# Fitting a nanobody to an acidic, loop-rich surface

How does a binder grip a surface made largely of loops, where carboxylates and exposed backbone are already well served by water? Any polar group it buries needs a new partner. Our target, a TlpA family protein disulfide reductase from Propionibacteriales, poses this problem to a nanobody.

Target sequence: MSPVRRHAFRRRAAAAAVVAALAPTACSTSGASSTGDKGYIAGDGAVTVFAEAERDPAPMISGDAVGEGRVALADFTGQVTVLNVWGSWCAPCRAEADDLAAAAAALPDTAFVGLNTRDVESAALAFERAQQTPYRSLFDPSGESLLRFYGLVNPASLPSTVVIDSEGRVAALISGPTTKITLVELVHDIGGDDVSS

Starting nanobody: QLQLVESGGGLVQAGGSMRLSCAASRNTDDYSIGWHRQAPGKQRELVAKILRSRTYYADSVKGRFTISRDNTKNTVYLQMNSLKVEDTAVYYCAAFDQSRLESYWGQGTQVTVSS

Predicted structure:
């Protein structure tokens, strides 16, 4: 909903004039301050948003799609891109599938693409059919494409959703399952336009 | 099936202006339409893109180039102002259907900027 902002640590510390010395020190160092770095802290540690000046280029991964065809992330430059890292074996990935589909429908100008990692293609296809996934996925059975995101995405922790801005830079990371509302608000803040909500 | 024909290229003096046209064989509302360029010895790069009402420009052309669409003529334009010698390239119109992962390309038009 709102712009991503706020390095608000100091405001919290000032809330209790008497106890400012005790409580603020623990909160200001909760480790989350290192999230993608200093650009922003919007909420809890599941969503990391990078200020525009601090965004790094996304790795331009490409290869065979799950099913027929090929996927190249570079083809989506010029649009905000939602890259969802998933596997058919991942129960939380299944749990978020309806929210991702609803977000894609609500954001017709946003590219949605999956990264199906460490999976067997027949199982990935069965997952896509069962969930009625409305977008295509890059097939990454060895995990090599996911390794290109070393230092950002934890390959042992799925699902992960990377939001890439229109210039091809990593603008946000969602660790763990997401919701339609979170994605729509985040894409709106990154792209600057409200396309449906 | 979707066909794209570029026109408007040629020779222009640095500092000048030129308008490229990309005529499509059918309505393009469901495609992202982009202009790409390839200079000698360089890789092809995206210059500008339009999807519905949203536009994108590469940093090297922001403020100088404008992409626009006339749906009544199924045509996308690239207005290029303040041209530099570095803008010399073959310019390609491309359409991308992201739901099918299908691209359609024109044959390109040469733009040469002389100093």
């Amino acid at each position: 909903m709102s712009p991503v902002r706020r390095h608000a640590f100091r405001r919290r510390a000032a809330a209790a004039a008497v106890v400012a010395a005790l409580a603020p020190t623990a909160c200001s160092t909760s480790g989350a301050s290192s999230t993608g770095d200093k650009g922003y802290i919007a909420g809890d540690g599941a969503v990391t948003v990078f200020a525009e000046a601090e965004r790094d280029p996304a790795p331009m991964i490409s290869g065979d799609a799950v099913g027929e065809g090929r996927v190249a992330l570079a083809d989506f430059t010029g649009q905000v891109t939602v890259l969802n890292v998933w596997g058919s074996w991942c129960a939380p990935c299944r749990a978020e599938a309806d929210d991702l589909a609803a977000a894609a429908a609500a954001l017709p100008d946003t590219a949605f693409v999956g990264l199906n990692t460490r999976d067997v293609e027949s199982a990935a296809l069965a997952f896509e059919r069962a969930q009625q996934t409305p977008y295509r996925s890059l097939f990454d059975p060895s995990g090599e494409s996911l390794l290109r995101f070393y230092g950002l995405v934890n390959p042992a922790s799925l699902p992960s959703t990377v939001v890439i801005d229109s210039e091809g830079r990593v603008a946000a990371l969602i660790s763990g399952p997401t919701t339609k509302i979170t994605l729509v608000e985040l894409v709106h803040d990154i792209g600057g336009d409200d396309v449906s909500s | 099936q979707l066909q794209l024909v570029e026109s408007g290229g040629g020779l222009v003096q640095a500092g000048g202006s030129m308008r490229l046209s990309c005529a499509a064989s059918r309505n393009t509302d469901d495609y992202s339409i982009g202009w790409h360029r390839q200079a000698p010895g360089k890789q092809r790069e995206l210059v500008a893109k339009i999807l519905r009402s949203r536009t994108y420009y590469a940093d090297s052309v922001k403020g100088r180039f404008t992409i626009s669409r006339d749906n009544t003529k199924n045509t996308v334009y690239l207005q290029m102002n303040s041209l530099k010698v570095e803008d010399t390239a073959v310019y390609y119109c491309a359409a991308f259907d992201q739901s099918r992962l299908e691209s359609y390309w024109g044959q390109g038009t040469q733009v040469t900027v002389s100093s």

All structures and binding outcomes here come from computation, not measurement. Numbering runs sequentially along each chain, without an antibody scheme. Each variant makes its swaps in the parent, the best nanobody so far.

## 1. Q98->K

What verdict would you give Q98->K? Unfavourable: predicted binding falls sharply. In the parent, Q98 of CDR3 hydrogen-bonds to target Q79. Lysine can donate hydrogen bonds but cannot accept them, which may matter, though the variant has no reliable placement to check this against.

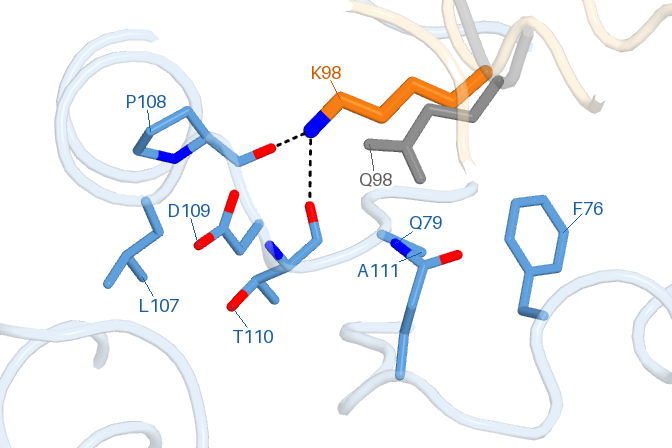
Q98->K near target F76, Q79 and D109, with the old side chain gray, the new one orange and target residues blue. Throughout, dashed lines are the polar contacts of just the one model drawn; the discussion ignores those that don't recur across predictions.

## 2. Y56->N and S99->I

Is Y56->N with S99->I a neutral change? No, it is predicted to be very detrimental. The parent's Y56 lies against target T77, G78, S166 and E167, while its S99 only grazes target R136. Losing the ring may be why no convincing complex emerges, but either swap could be responsible.

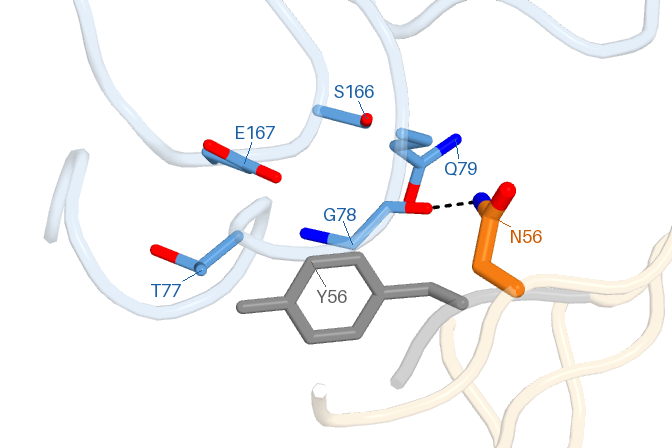
Y56->N beside target T77, G78, S166 and E167.

## 3. K49->L and Q98->F

Weaker or stronger with K49->L and Q98->F? Far weaker, by prediction. K49 in CDR2 hydrogen-bonds to the backbone of target D75 and T77, and both original residues bond to target Q79. Neither new side chain can do that, which may explain why the variant cannot be placed with confidence.

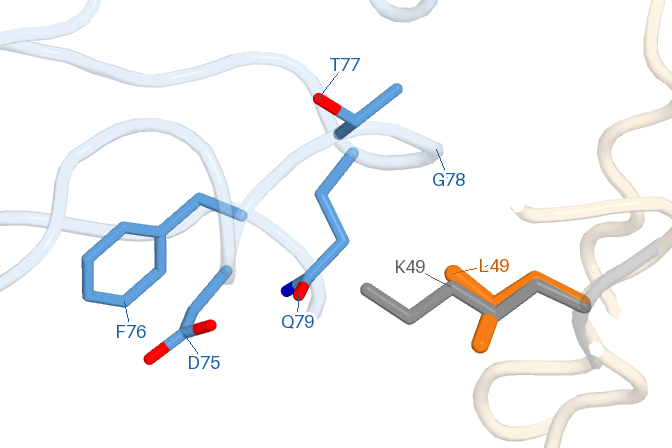
K49->L, overlaid on the parent's pose, near target D75, T77 and Q79.

## 4. S32->T

How would you judge S32->T in CDR1? Unfavourably: modelled binding drops steeply, and the pose becomes uncertain. The swap adds only a methyl group, and the parent's S32 has no steady contact with the target, so the contacts do not explain this result.

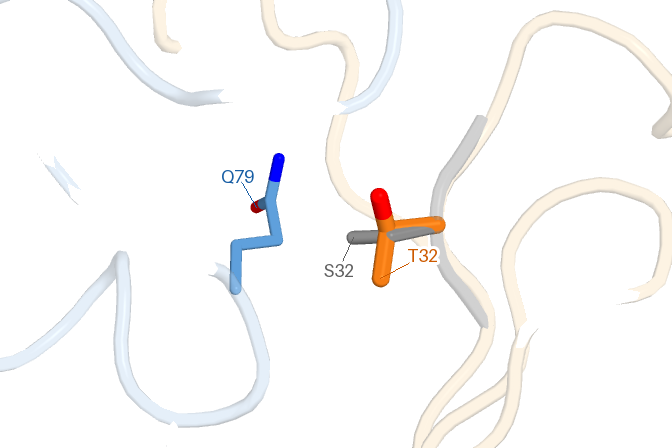
S32->T, overlaid on the parent's pose, near target Q79.

## 5. L51->I and R52->L

Are L51->I and R52->L together neutral? No, the predicted harm is large. In CDR2, L51 rests on target Q79 and D109, while R52 forms a salt bridge with target D109 and bonds to the backbone of target P108. The variant has no dependable pose, perhaps because the carboxylate loses a polar partner.

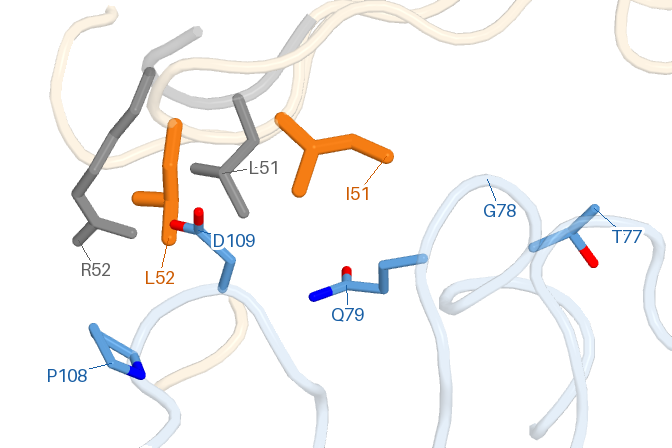
L51->I and R52->L near target Q79, P108 and D109.

## 6. R54->W and Y56->S

Is the binder weaker or stronger with R54->W and Y56->S? Much weaker in the model, with no trustworthy placement. The parent's R54 lies against target D109 and D193. The pair removes both a positive charge near those acids and the ring over target G78, and either loss could matter.

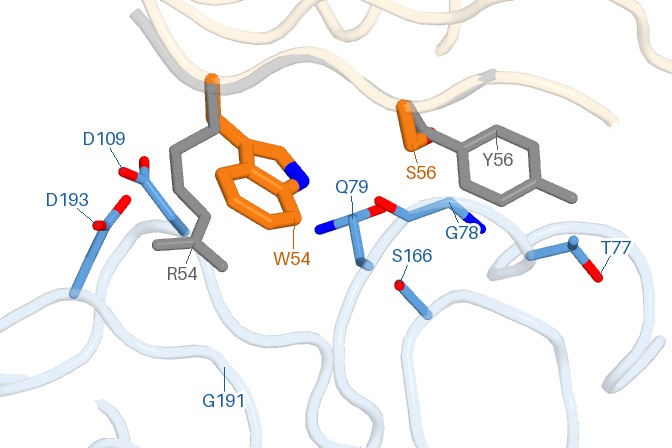
R54->W and Y56->S, overlaid on the parent's pose, near target G78, D109 and D193.

## 7. R52->T and S99->G

What is your verdict on R52->T with S99->G? Favourable: predicted binding rises. The salt bridge to target D109 gives way to backbone and side-chain hydrogen bonds from both binder T52 and its neighbour S53. The shorter residue may let CDR2 close around the carboxylate, although the swaps are not tested separately.

Binder G99 only brushes target R136, binder K49 gains contact with target G78, and binder Q98 loses its bond to target Q79, so that bond appears dispensable here. This variant becomes the parent.

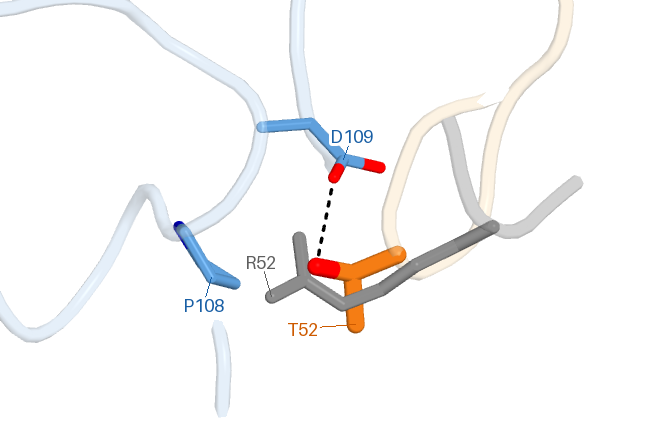
R52->T beside target P108 and D109.

## 8. T52->R and R54->K

Is T52->R with R54->K neutral for binding? No, it is predicted to be detrimental. Binder R52 regains its salt bridge, but the hydrogen bonds from binder positions 52 to 54 to target D109 disappear. Binder K54 also lacks arginine's salt bridges to target D193 and D194. The restored ion pair seems a poor trade for that network.

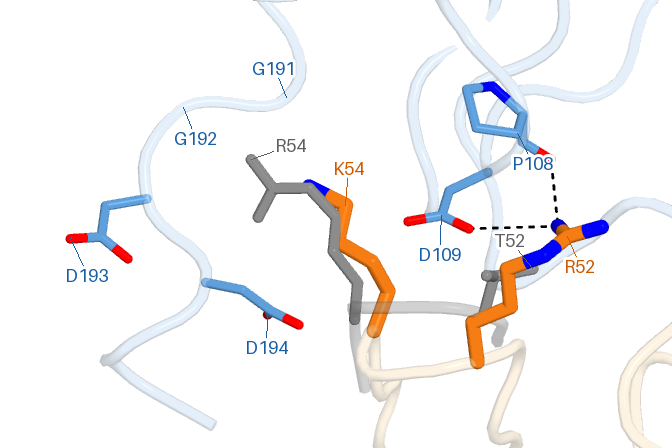
T52->R and R54->K near target P108, D109, D193 and D194.

## 9. Y56->W and G99->W

Weaker or stronger with Y56->W and G99->W? Stronger, as computed. Binder W56 keeps the contact with target G78 and the hydrogen bond to target E167, but no longer touches target S166. Where glycine offered little, binder W99 packs against target P134 and Y135 and makes a backbone hydrogen bond with target R136. That added surface plausibly helps, though neither swap is isolated. Both carry forward.

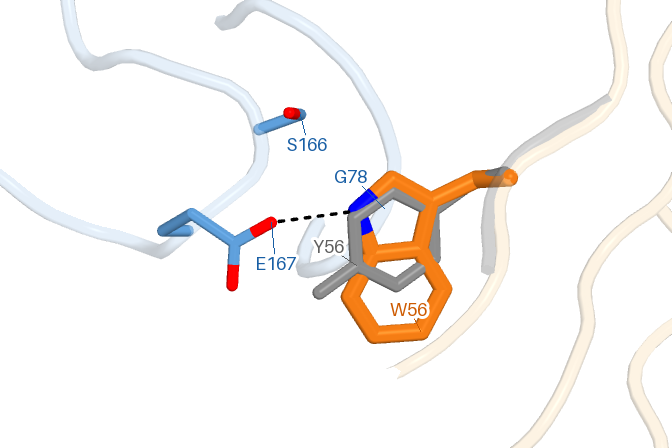
Y56->W beside target G78, S166 and E167.

## 10. W56->M and F96->M

What verdict do W56->M and F96->M earn? Unfavourable: expected binding falls a long way, leaving no credible pose. The parent's F96 sits on target D75 and F76, and its W56 on target G78 and E167. Flexible methionines may be poor substitutes for these flat, rigid rings.

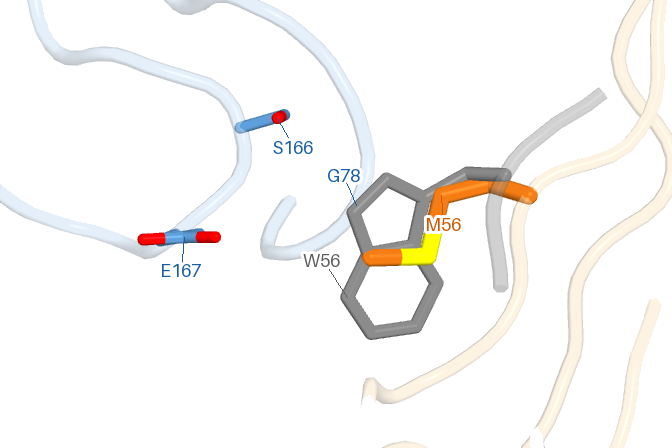
W56->M beside target G78, S166 and E167.

## 11. T52->I and R100->K

Do T52->I and R100->K leave binding unchanged? No, they are predicted to damage it badly, and the placement is unreliable. Isoleucine branches like threonine but lacks the hydroxyl that bonds to target D109. Since binder R100 hardly reaches target R136, suspicion falls on the lost hydroxyl, without proof.

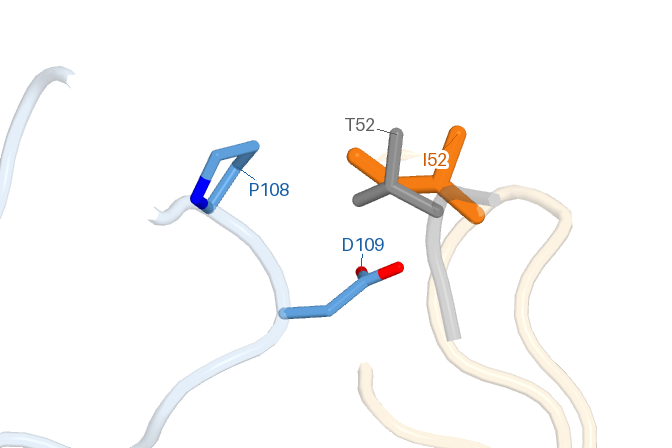
T52->I, overlaid on the parent's pose, near target P108 and D109.

## 12. R54->K

Weaker or stronger with R54->K alone? Neither, by prediction, so the parent stays. Lysine keeps the backbone hydrogen bond with target D109 and the contact with target D193, and bonds to the backbone of target G192 instead of G191. This suggests that variant 8 suffers mainly from T52->R, although its parent differs.

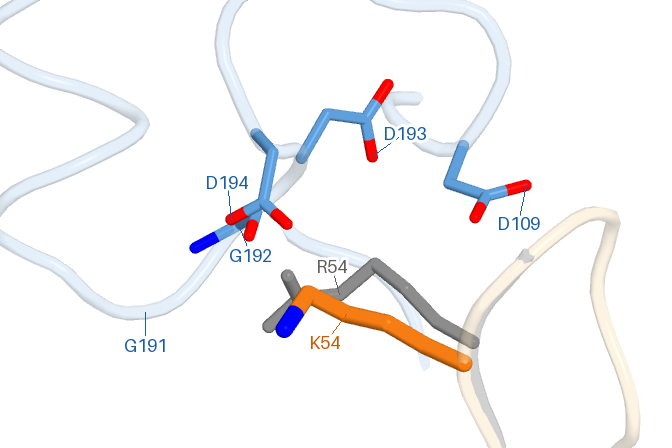
R54->K near target D109, G191, G192 and D193.

## 13. L51->I and R54->K

How would you rate L51->I with R54->K? Neutral: modelled binding is flat, and neither swap is kept. Binder I51 covers target Q79 and D109 as leucine does, and binder K54 again reaches target G192, though binder T52 loses a hydrogen bond to target D109. Tolerance of isoleucine here makes R52->L the likelier culprit in variant 5.

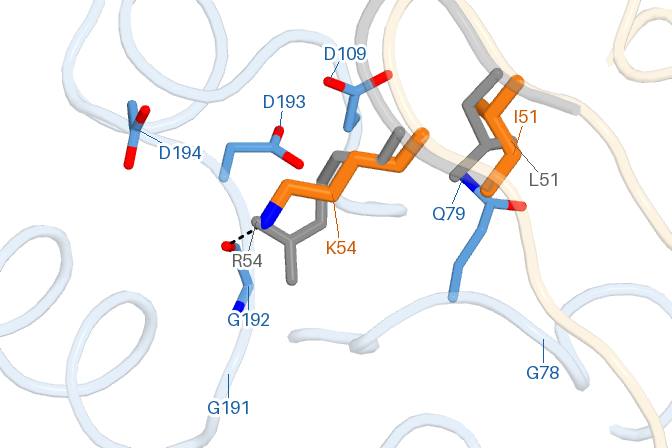
L51->I and R54->K near target Q79, D109, G192 and D193.

## 14. K49->R

Is K49->R a neutral change? No, predicted binding declines. Arginine still bonds to the backbone of target D75 and T77 but loses the bond to target Q79, and binder W99 loses its backbone bond with target R136. The charge is unchanged, so lysine's compact tip probably fits this loop better.

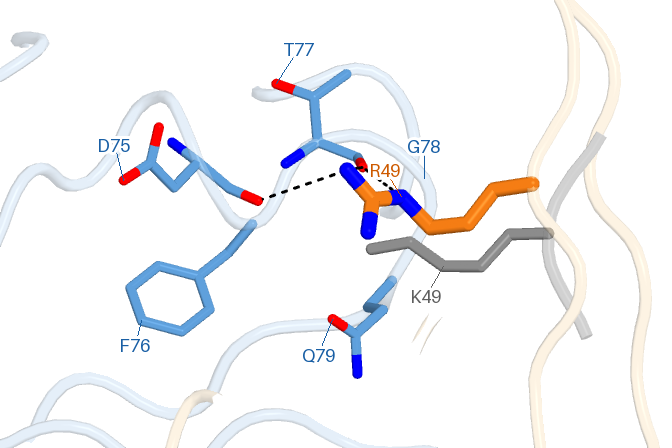
K49->R beside target D75, T77, G78 and Q79.

## 15. F96->Y

Does F96->Y make binding weaker or stronger? Neither, in the model. Both rings lie against target D75 and F76, so the hydroxyl appears to add little. Binder S53 gains a bond to the backbone of target D194 without evident benefit, and phenylalanine stays.

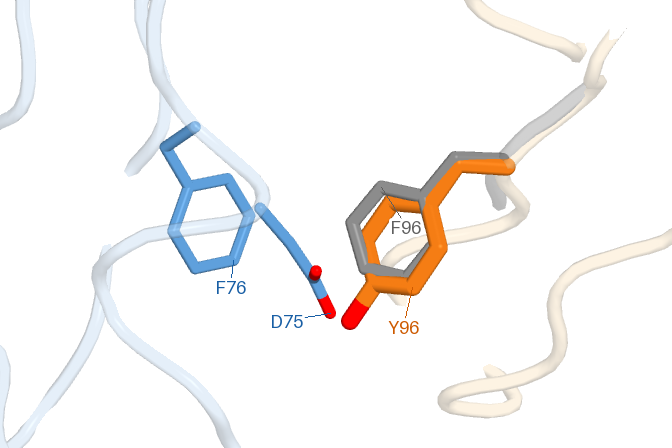
F96->Y beside target D75 and F76.

## 16. S103->K

What verdict would you give S103->K? Favourable: computed binding goes up. Serine at this CDR3 position makes no lasting contact, whereas lysine reaches target D75, lies against it and forms a salt bridge. Length and charge together probably account for the gain, and this becomes the parent.

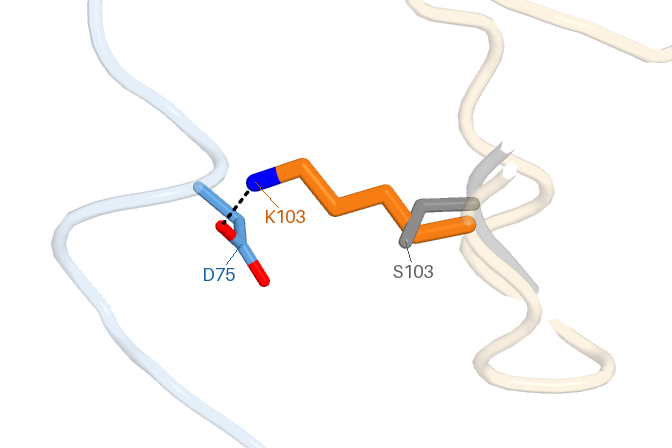
S103->K beside target D75.

## 17. R54->S

Is R54->S neutral as far as binding goes? Yes, by prediction, and the parent stands. Serine gives up the salt bridge to target D193 and the bonds to the backbone of target G191 and G192. It keeps the backbone bond with target D109 and adds a side-chain bond there, which may compensate.

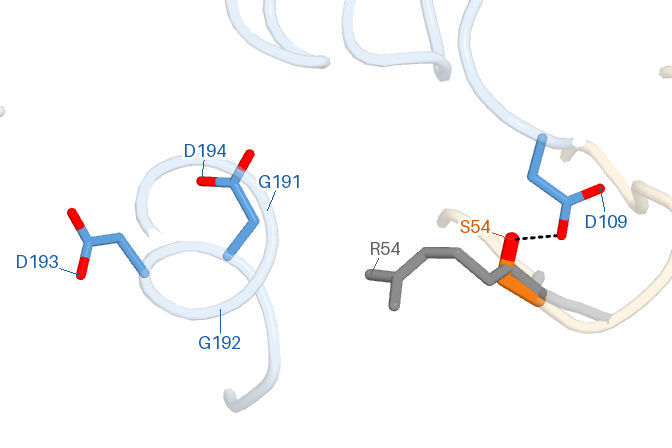
R54->S near target D109, G191, G192 and D193.

## 18. R54->N

Weaker or stronger with R54->N? Neither is predicted, so arginine stays. Asparagine bonds to target D109 through backbone and side chain, while binder S53 loses a bond to that residue. The contacts with target G191 to D193 again vanish at no clear cost, suggesting that they are optional.

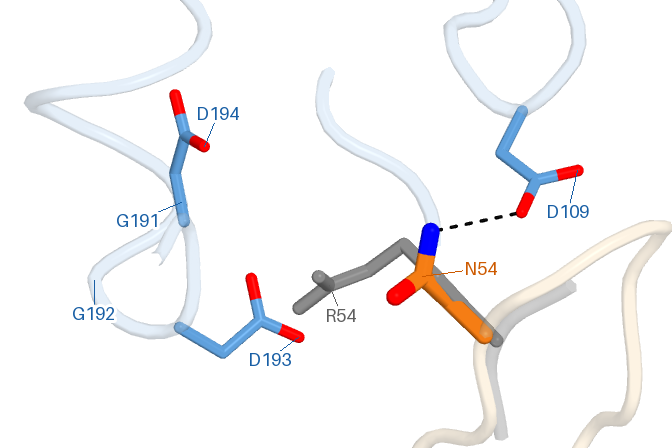
R54->N near target D109, G191, G192 and D193.

## What the target asks of a binder

The best design is variant 16, which differs from the start by R52->T, Y56->W, S99->W and S103->K and is predicted to bind far better.

Final sequence: QLQLVESGGGLVQAGGSMRLSCAASRNTDDYSIGWHRQAPGKQRELVAKILTSRTWYADSVKGRFTISRDNTKNTVYLQMNSLKVEDTAVYYCAAFDQWRLEKYWGQGTQVTVSS

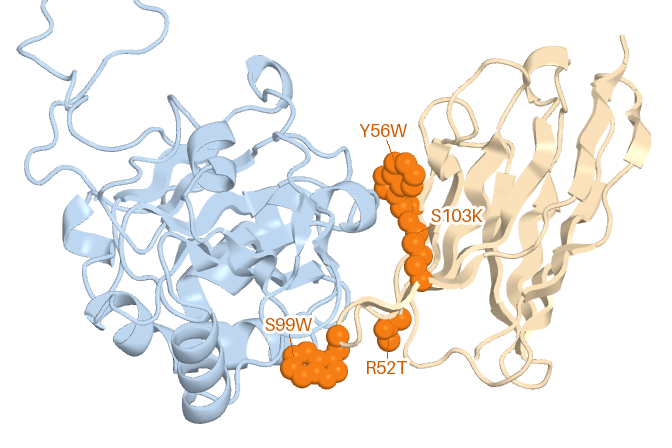
The final complex, with the target pale blue, the binder pale orange and the side chains that differ from the start as orange spheres.

The predictions favor small hydrogen-bonding residues around target D109, supplied by binder T52 and S53. They favor lysine at binder position 49, for the target backbone at D75 and T77 and for target Q79, and at binder position 103, for the carboxylate of target D75. They also favor aromatic rings: binder W56 over target G78 and E167, phenylalanine or tyrosine at binder position 96 over target D75 and F76, and binder W99 over target P134 and Y135. The evidence for T52 and for needing these rings comes from paired swaps.

On the binder, position 51 accepts leucine or isoleucine, and position 54 accepts arginine, lysine, serine or asparagine. The predictions argue for keeping S32 and Q98, and against a hydrophobic residue at 52 or the loss of the rings. Positive charge is no general remedy on this acidic surface: in these models it helps where the side chain's reach and shape suit a particular partner.